# Side-chain replacements in an antibody Fv directed at a thioredoxin-like protein

The target was a thioredoxin-like protein from Rubritalea: MNIIKKLSITLFALLAFSGISLAGDGWMTNIEQALAKAKTSKKPVMVEFTGSDWCPPCIRMHKQVFSKDEFLKKASKGFILVKIDIPNGNKDLRAKNEPVLQKHKVRGVPTVIVFSPEGTELDRFTASSYPDVKSFLAKLKESLKS

The starting antibody Fv, numbered sequentially along each chain (H: for heavy, L: for light, with target residues unprefixed), was: VH: QVQLQQSDAELVKPGASVKISCKASGYNLTQSLVHWAKQKPEQGLEWIGYIIADNGSTKYNEKFKGKATLTADKSSSTAYMQLNSLTSEDSAVYFCKRSTKDHWGQGTTLTVSS VL: DIQMTQSPASLSVSVGETVTITCRASENIDNFLAWYQQKQGKSPQLLVYAASYLEDGVPSRFSGSGSGTQYSLKINSLQSEDFGSYYCQHILKLPYTFGGGTRLEIK

Folding the sequences together gives this model.
């Protein structure tokens, strides 16, 4: 099913192409799969690099922004959401994802990178600089100015 | 106030190189990408490339690969574009721009004259 | 490369008139389009991004519209300070190409 007949921030039927790398809350966990989906849907990709169980600003961002229904509803209309986690309590996941941070030259967490649908970097920023849903969504909109 | 201050106009001979600077003030250079563009008088704009100032990664318009080299110095909050093997076709105004914000440098005029 | 065809190349119009400038992309750019104004001797200034969002501080007489491959910038009730050049640019994929520009002349 082609869910992109018209590129719009108000896309409703995004779930028709659910990836195998979903985190169970609408976040994908594989950047290459997200970028492949982005090319078809013509949506930008927001990647959050995080340390979910050790990074205090990362934990705060999860609580205050990324877990909120308002954020998920509004952000997923315009962006494919990806989470790349490097937890201390899951060594296999950390080992899988640390090379991903290296590939994208991410030096710390929490970092967000915004990619165009074709995989070009539009923006990168420290997530905790935008500590509430309203300010974070405004920053995502700014990323489209590139 | 946020400002991108570019280096002064340059008059150079063919075959030389120049390094145009773009100094950022009022924000942290590492918080954004820096784009570069070329404009000949009375002509359109051409996108040259960008640099991710935080880590030095670059992307170039294929037309400018080998001609332009983008670097950044975080300690001085300055992005640079070096232009090599200059010819009269490189005579133009060159702009830097902060990504995600409408902050442009004032432009640097380059004149390549024999 | 995505080609951006901008029209018209130039216009002469009077203050108070309404102007529409168009930009056609050689392939679907899905609203990854910006409009810039450039006054003579100055750097470009952002007017519209993502096809239809007005940049903060830009007068409401400016508006952007369009989708797919067809985009427009509209200026209602033209003012004398609107004289200059206008460029579209896509940011869907590299290279981020500009349209050829539209020179707007008053009178």
């Amino acid at each position: 099913m082609n869910i992109i007949k018209k590129l719009s921030i108000t896309l409703f039927a995004l779930l028709a192409f659910s990836g195998i790398s979903l985190a169970g809350d609408g976040w994908m966990t594989n950047i290459e799969q997200a970028l492949a989906k982005a090319k078809t849907s013509k949506k930008p990709v927001m990647v959050e690099f995080t340390g979910s169980d050790w990074c205090p600003p990362c934990i705060r961002m999860h609580k205050q922004v990324f877990s909120k229904d308002e954020f998920l509803k509004k952000a997923s209309k315009g962006f494919i959401l990806v989470k790349i986690d490097i937890p201390n309590g899951n060594k296999d996941l950390r080992a899988k994802n640390e090379p991903v941070l290296q590939k994208h030259k991410v030096r710390g967490v929490p970092t967000v990178i915004v990619f165009s649908p074709e995989g070009t970097e539009l923006d990168r920023f420290t997530a905790s600089s935008y500590p509430d849903v309203k300010s974070f969504l405004a920053k995502l909109k700014e990323s489209l100015k590139s | 106030q946020v400002q991108l201050q570019q280096s002064d106009a340059e008059l150079v001979k063919p075959g030389a190189s120049v390094k145009i600077s773009c100094k950022a003030s009022g924000y942290n250079l590492t918080q954004s990408l820096v784009h570069w563009a070329k404009q000949k008088p009375e002509q359109g704009l051409e996108w040259i490339g960008y640099i991710i100032a935080d880590n030095g990664s670059t992307k170039y318009n294929e037309k400018f690969k080998g001609k332009a080299t983008l670097t950044a110095d975080k300690s001085s909050s300055t992005a640079y574009m070096q232009l090599n093997s200059l010819t009269s076709e490189d005579s133009a105004v060159y702009f830097c721009k902060r990504s995600t914000k409408d902050h442009w440098g004032q432009g640097t005029t380059l004149t390549v004259s024999s | 490369d995505i080609q951006m065809t901008q029209s018209p190349a130039s216009l002469s119009v009077s203050v108070g008139e309404t102007v529409t400038i168009t930009c056609r992309a050689s392939e679907n750019i899905d609203n990854f389009l910006a409009w810039y104004q450039q006054k003579q001797g100055k750097s470009p200034q952002l007017l519209v991004y993502a096809a239809s969002y007005l940049e903060d501080g830009v007068p409401s007489r400016f508006s952007g519209s369009g989708s797919g491959t067809q985009y427009s910038l509209k200026i209602n009730s033209l003012q004398s300070e609107d004289f200059g050049s206008y460029y579209c640019q896509h940011i869907l994929k590299l290279p981020y190409t500009f349209g050829g520009g539209t020179r707007l002349e008053i009178k």

All structures and binding effects described here were computed and would need experimental confirmation.

## Round 1: H:Lys101His

H:Lys101, in CDR-H3, lay against the target's helical Glu142 and formed a salt bridge with it. When H:Lys101His was compared with the starting design, predicted binding favored the starting design by a wide margin. The histidine only grazed Lys139 and Glu142. Shorter and mostly uncharged, it probably could not sustain the ion pair.

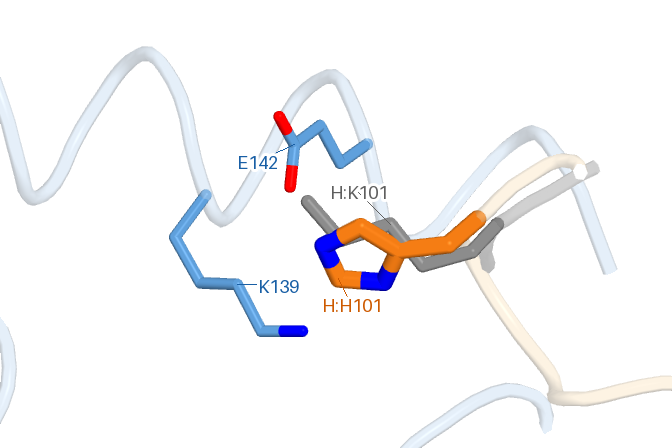
H:Lys101His beside Lys139 and Glu142, with the old side chain in gray, the new one in orange and target residues in blue. Dashes in these pictures mark polar contacts in a single prediction; the discussion ignores those that don't recur across predictions.

## Round 2: H:Lys101Arg

The same lysine, the partner of Glu142, was next replaced by arginine. When H:Lys101Arg was introduced, predicted binding was greatly weakened. The variant could not be placed reliably on the target, leaving no contacts to interpret. Since arginine kept the positive charge, the result suggested that side-chain shape also mattered here.

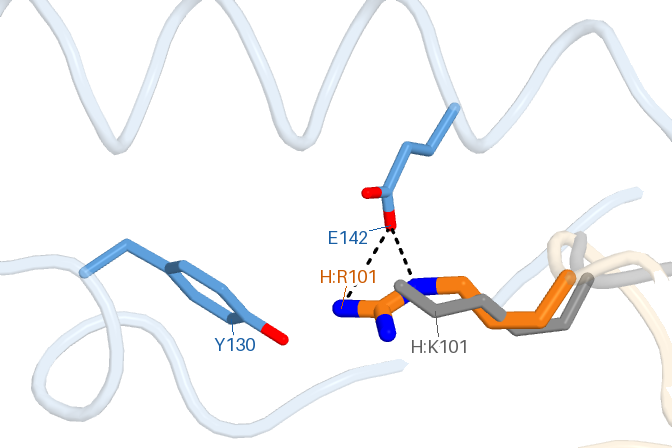
H:Lys101Arg with Tyr130 and Glu142.

## Round 3: H:Thr100Val, H:Lys101Thr and L:Ile91Tyr

In CDR-H3, H:Thr100 rested against Asp123, Glu142 and Ser143, next to the H:Lys101 salt bridge, while L:Ile91 in CDR-L3 touched Ser146. According to the structural model, replacing them with valine, threonine and tyrosine, respectively, sharply decreased binding. No dependable arrangement of the complex emerged. Lost charge pairing or crowding by the tyrosine could have contributed, but the effects were inseparable.

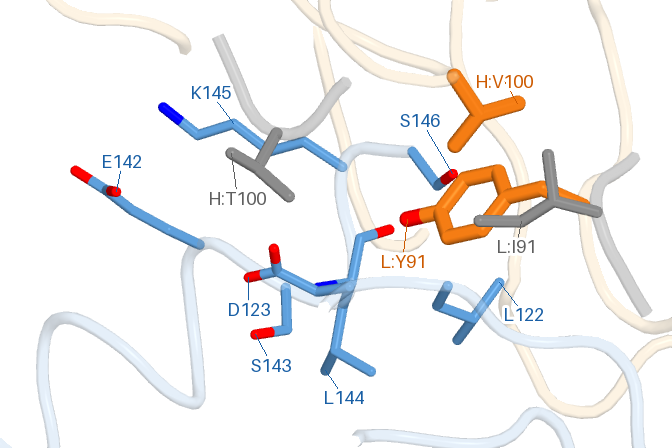
H:Thr100Val and L:Ile91Tyr, overlaid on the earlier design's pose, near Asp123, Glu142, Ser143 and Ser146.

## Round 4: H:Ser57Ala

H:Ser57, in CDR-H2, formed a hydrogen bond with Lys105 in a target loop. In predicted binding, H:Ser57Ala represented essentially no change from the best design so far, and it was not adopted. Alanine lost the bond and kept only marginal contact, suggesting that the hydroxyl had contributed little, perhaps because water could satisfy the lysine equally well.

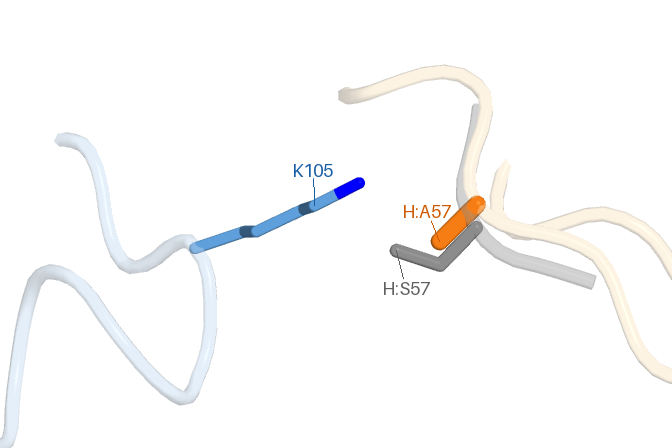
H:Ser57Ala beside Lys105.

## Round 5: L:Leu94Thr

L:Leu94, in CDR-L3, leaned on the loop residue Thr120. Modelled in complex with the target, the L:Leu94Thr variant was seemingly a weaker binder. Threonine still touched Thr120, and L:Phe32 gained contact with Leu144, but H:Ile52 left Arg124 and H:Asn55 lost its hydrogen bond to the Lys105 backbone. The smaller, more polar residue may have shifted the Fv at the expense of CDR-H2.

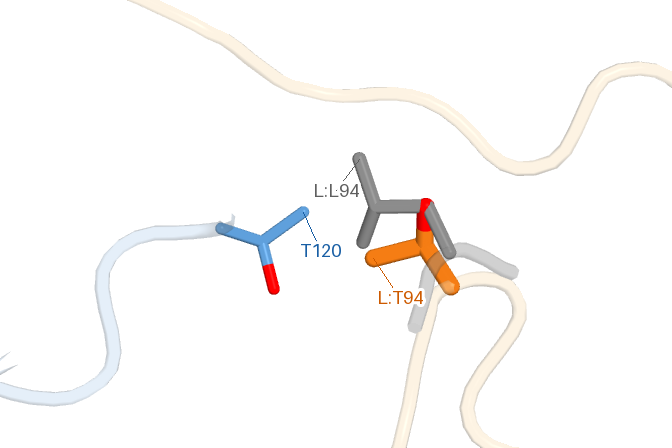
L:Leu94Thr beside Thr120.

## Round 6: H:Thr100Trp

Tryptophan replaced H:Thr100, which sat between Asp123 on a target strand and Glu142 and Ser143 on a helix. For predicted binding, H:Thr100Trp was very harmful. The variant's position on the target was uncertain, although a plausible explanation was that the indole ring could not fit between strand and helix.

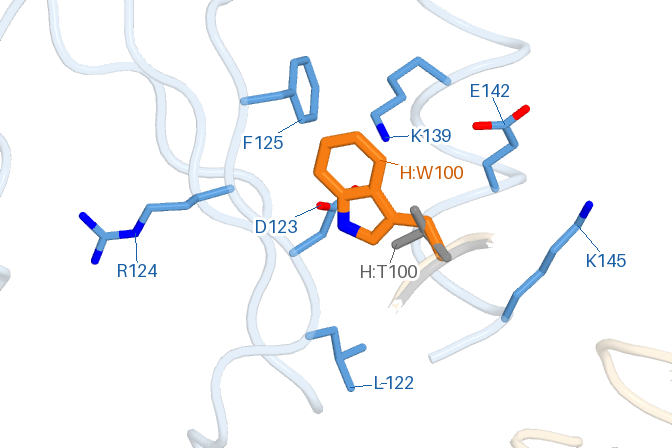
H:Thr100Trp, overlaid on the earlier design's pose, near Asp123, Phe125, Lys139 and Glu142.

## Round 7: L:Tyr49Arg, L:Tyr53Phe and L:Leu92Met

The framework residue L:Tyr49 lay along Lys141 and Lys145, and L:Tyr53 in CDR-L2 also met Lys141. In CDR-L3, L:Leu92 contacted Pro117 and Glu118 while its backbone hydrogen-bonded to Ser116. With arginine, phenylalanine and methionine at these respective positions, the predicted advantage lay heavily with the best design so far, still the starting Fv. No trustworthy binding geometry was obtained. Repulsion between arginine and the target lysines was a possible cause, but was not tested alone.

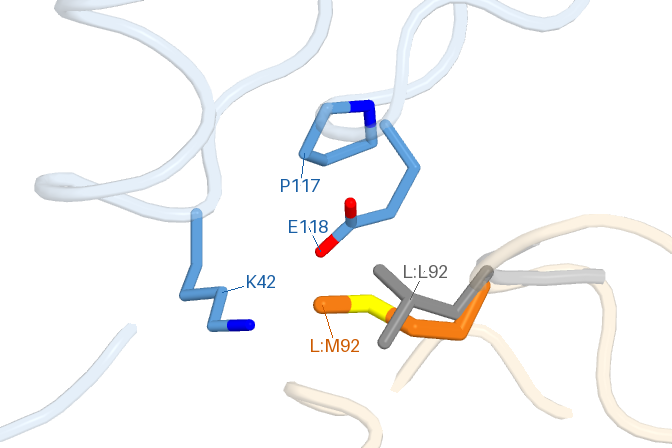
L:Leu92Met, overlaid on the earlier design's pose, with Lys42, Pro117 and Glu118.

## Round 8: L:Tyr96Phe

L:Tyr96, in CDR-L3, rested against Thr120, and replacement by phenylalanine removed only its hydroxyl. When L:Tyr96Phe was introduced, predicted binding was greatly improved, and the variant became the best design so far. The ring kept its Thr120 contact, while L:Phe32 in CDR-L1 newly reached Ser116, Leu122 and Leu144. Removing a polar group that was costly to bury may have let the light chain settle closer.

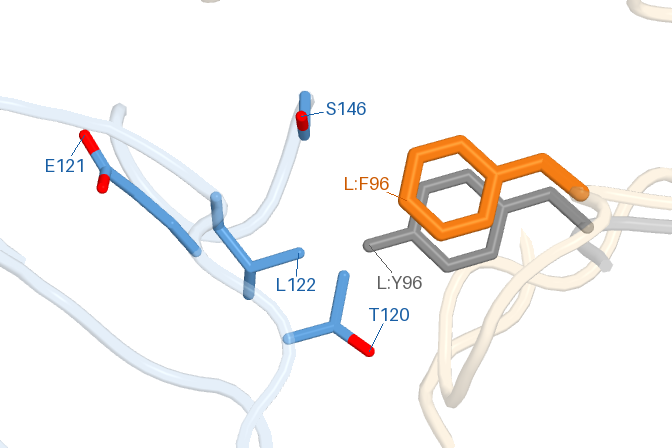
L:Tyr96Phe with Thr120, Glu121, Leu122 and Ser146.

## Round 9: H:Thr100Gly

In the updated design, H:Thr100 touched Asp123, Glu142 and Ser143 and also hydrogen-bonded to Lys139. According to the structural model, H:Thr100Gly increased binding, and it was carried forward.

Glycine only skimmed the target, but H:Ser99 gained a hydrogen bond to Asp123, and H:Leu33 in CDR-H1 came against Glu121 and Asp123. H:Tyr50 lost its hydrogen bond to the Glu121 backbone. The added room or flexibility probably helped neighboring residues approach the strand, consistent with the result for tryptophan.

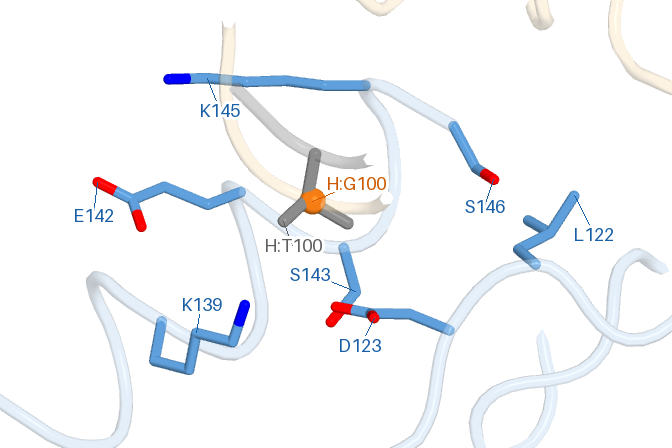
H:Thr100Gly near Asp123, Lys139, Glu142 and Ser143.

## Round 10: L:Tyr53Phe

L:Tyr53, which lay against the helical Lys141, was now replaced on its own. L:Tyr53Phe brought no appreciable change in predicted binding from the best design so far and was not kept in this round. Phenylalanine preserved the contact, which therefore appeared to depend on the ring rather than the hydroxyl.

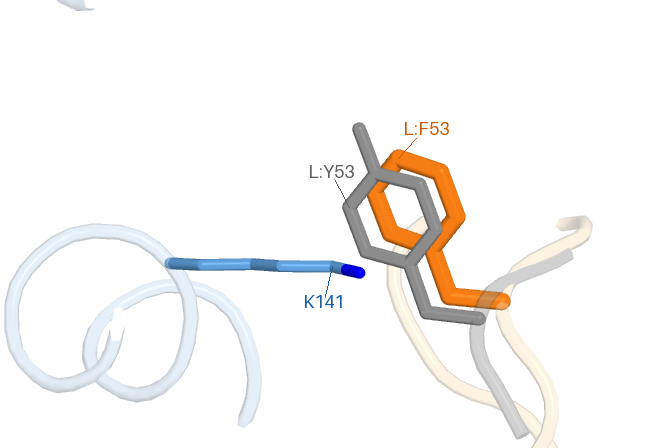
L:Tyr53Phe beside Lys141.

## Round 11: H:Gly100Thr, H:Asp102Ser and L:Tyr53Lys

Threonine returned in place of H:Gly100, which lightly brushed Asp123 and the helix. Serine replaced H:Asp102, a CDR-H3 residue without persistent target contact, and lysine replaced L:Tyr53 beside Lys141. The modelled variant appeared to be a weaker binder than the best design so far.

H:Thr100 hydrogen-bonded to Lys139 and touched Glu142, whereas neither H:Ser102 nor L:Lys53 engaged the target consistently. Hydrogen bonds formed elsewhere with Thr120, Glu121 and Thr126, but packing was lost between H:Leu33 and Glu121, H:Asn55 and Lys105, and L:Ala50 and Leu144. Renewed bulk in CDR-H3 or a positive charge near Lys141 may have outweighed the gains.

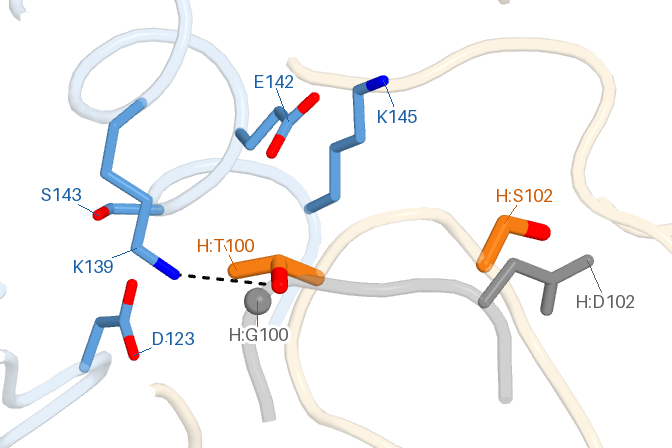
H:Gly100Thr and H:Asp102Ser with Asp123, Lys139, Glu142, Ser143 and Lys145.

## Round 12: H:Asp102Ser, L:Tyr53Phe and L:Phe96Leu

Serine again replaced H:Asp102, which had no stable target partner, while L:Tyr53, against Lys141, became phenylalanine and L:Phe96, against Thr120, became leucine. For predicted binding, the combination was beneficial, and all three replacements were carried forward.

H:Ser102 made no lasting contact, L:Phe53 stayed on Lys141, and L:Leu96 scarcely reached Thr120. Elsewhere, H:Gln31 gained a hydrogen bond to the Thr126 backbone and H:Ser99 pressed against Asp123, although H:Arg98 approached the like-charged Lys139. The replaced residues' own contacts did not explain the gain. Because L:Tyr53Phe alone had been neutral, one or both of its companions probably contributed.

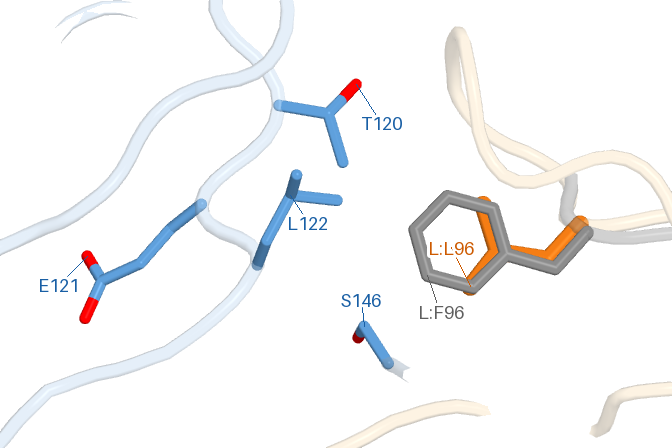
L:Phe96Leu with Thr120, Glu121, Leu122 and Ser146.

## Round 13: H:Lys101Ile, L:Ile91Lys and L:Leu92Tyr

H:Lys101 still paired with Glu142, and L:Ile91 touched Leu122 and Ser146. L:Leu92 covered Pro117 and Glu118, its backbone hydrogen-bonded to Ser116 and Thr120. The variant carrying isoleucine, lysine and tyrosine, respectively, roughly tied with the best design so far in predicted binding and was not adopted.

H:Ile101 gave up the salt bridge and merely grazed Lys145, and H:Gln31 lost its hydrogen bonds to Thr126. L:Lys91 hydrogen-bonded to the Ser146 backbone, while L:Tyr92 preserved the leucine's contacts. The Glu142 bridge thus seemed dispensable in this setting, possibly because the light-chain replacements compensated.

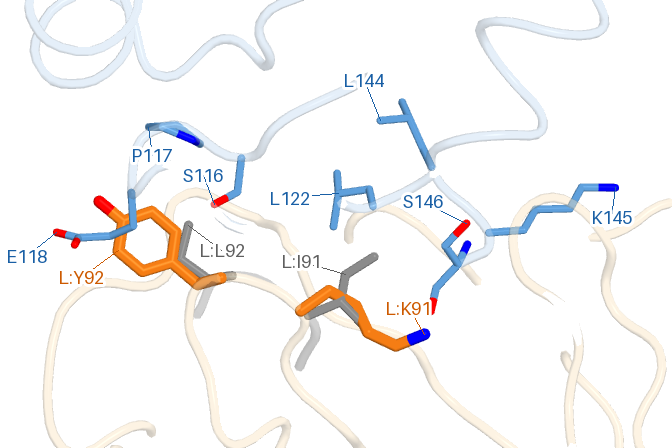
L:Leu92Tyr and L:Ile91Lys near Ser116, Pro117, Glu118, Leu122 and Ser146.

## Round 14: H:Gly100Pro, L:Ala50Asn and L:Leu92Ala

H:Gly100 made glancing contact with Asp123 and the helix, as did L:Ala50 of CDR-L2 with Leu144, while L:Leu92 held the loop from Ser116 to Thr120. When proline, asparagine and alanine were introduced at these respective positions, predicted binding was severely weakened.

H:Pro100 lay against Asp123, Glu142 and Ser143, and L:Asn50 against Leu144, but L:Ala92 retained only its backbone bond to Ser116. H:Gln31 lost its hydrogen bonds to Thr126, and H:Leu33 left Glu121. Proline may have refilled the space that glycine had opened, and alanine was probably too short to cover Pro117 and Glu118, though no replacement could be singled out.

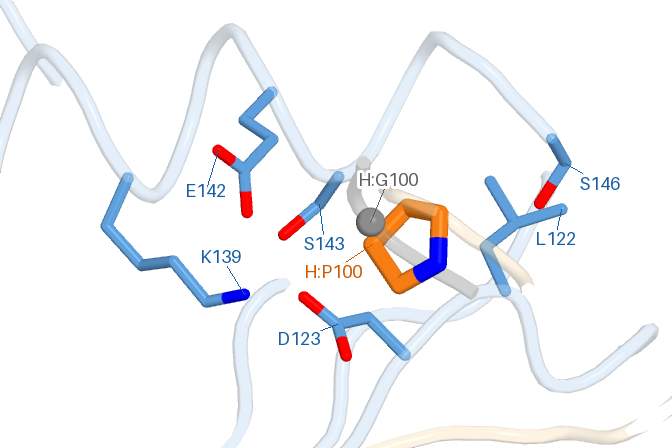
H:Gly100Pro near Asp123, Lys139, Glu142 and Ser143.

## The final design and the target's preferences

The best design overall came from round 12. It carried H:Thr100Gly, H:Asp102Ser, L:Tyr53Phe and L:Tyr96Leu, had a confidently modelled interface, and was predicted to bind far better than the starting Fv.

Its sequence was: VH: QVQLQQSDAELVKPGASVKISCKASGYNLTQSLVHWAKQKPEQGLEWIGYIIADNGSTKYNEKFKGKATLTADKSSSTAYMQLNSLTSEDSAVYFCKRSGKSHWGQGTTLTVSS VL: DIQMTQSPASLSVSVGETVTITCRASENIDNFLAWYQQKQGKSPQLLVYAASFLEDGVPSRFSGSGSGTQYSLKINSLQSEDFGSYYCQHILKLPLTFGGGTRLEIK

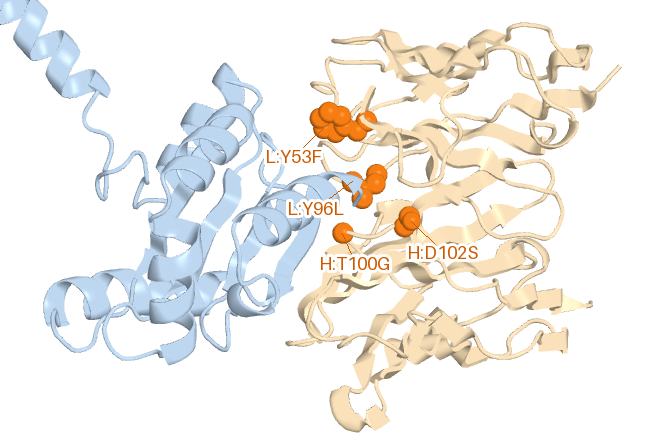
The whole final complex, with the target in pale blue, the binder in pale orange and side chains that differ from the start as orange spheres.

In the model, the light chain held the target's loops through L:Phe32 and L:Ile91 to L:Leu94, and met Lys141 with the rings of L:Tyr49 and L:Phe53. H:Gln31 to H:Leu33, H:Ile52 and H:Ser99 engaged the stretch from Glu121 to Thr126, while H:His35 and H:Lys97 hydrogen-bonded to Ser146. Salt bridges joined L:Asp30 to Lys42, L:Glu55 to Lys145 and H:Lys101 to Glu142.

The predictions favored glycine at H:100 and a hydrophobic side chain without a hydroxyl at L:96. They preferred leucine to threonine at L:94, accepted tyrosine or phenylalanine at L:53, and did not require the hydroxyl at H:57. Lysine was favored over histidine and arginine at H:101, although isoleucine was tolerated alongside other replacements. They argued against bulk at H:100 and, more tentatively because these changes were only tried in combination, against positive charges at L:49 or L:53 and a very small side chain at L:92.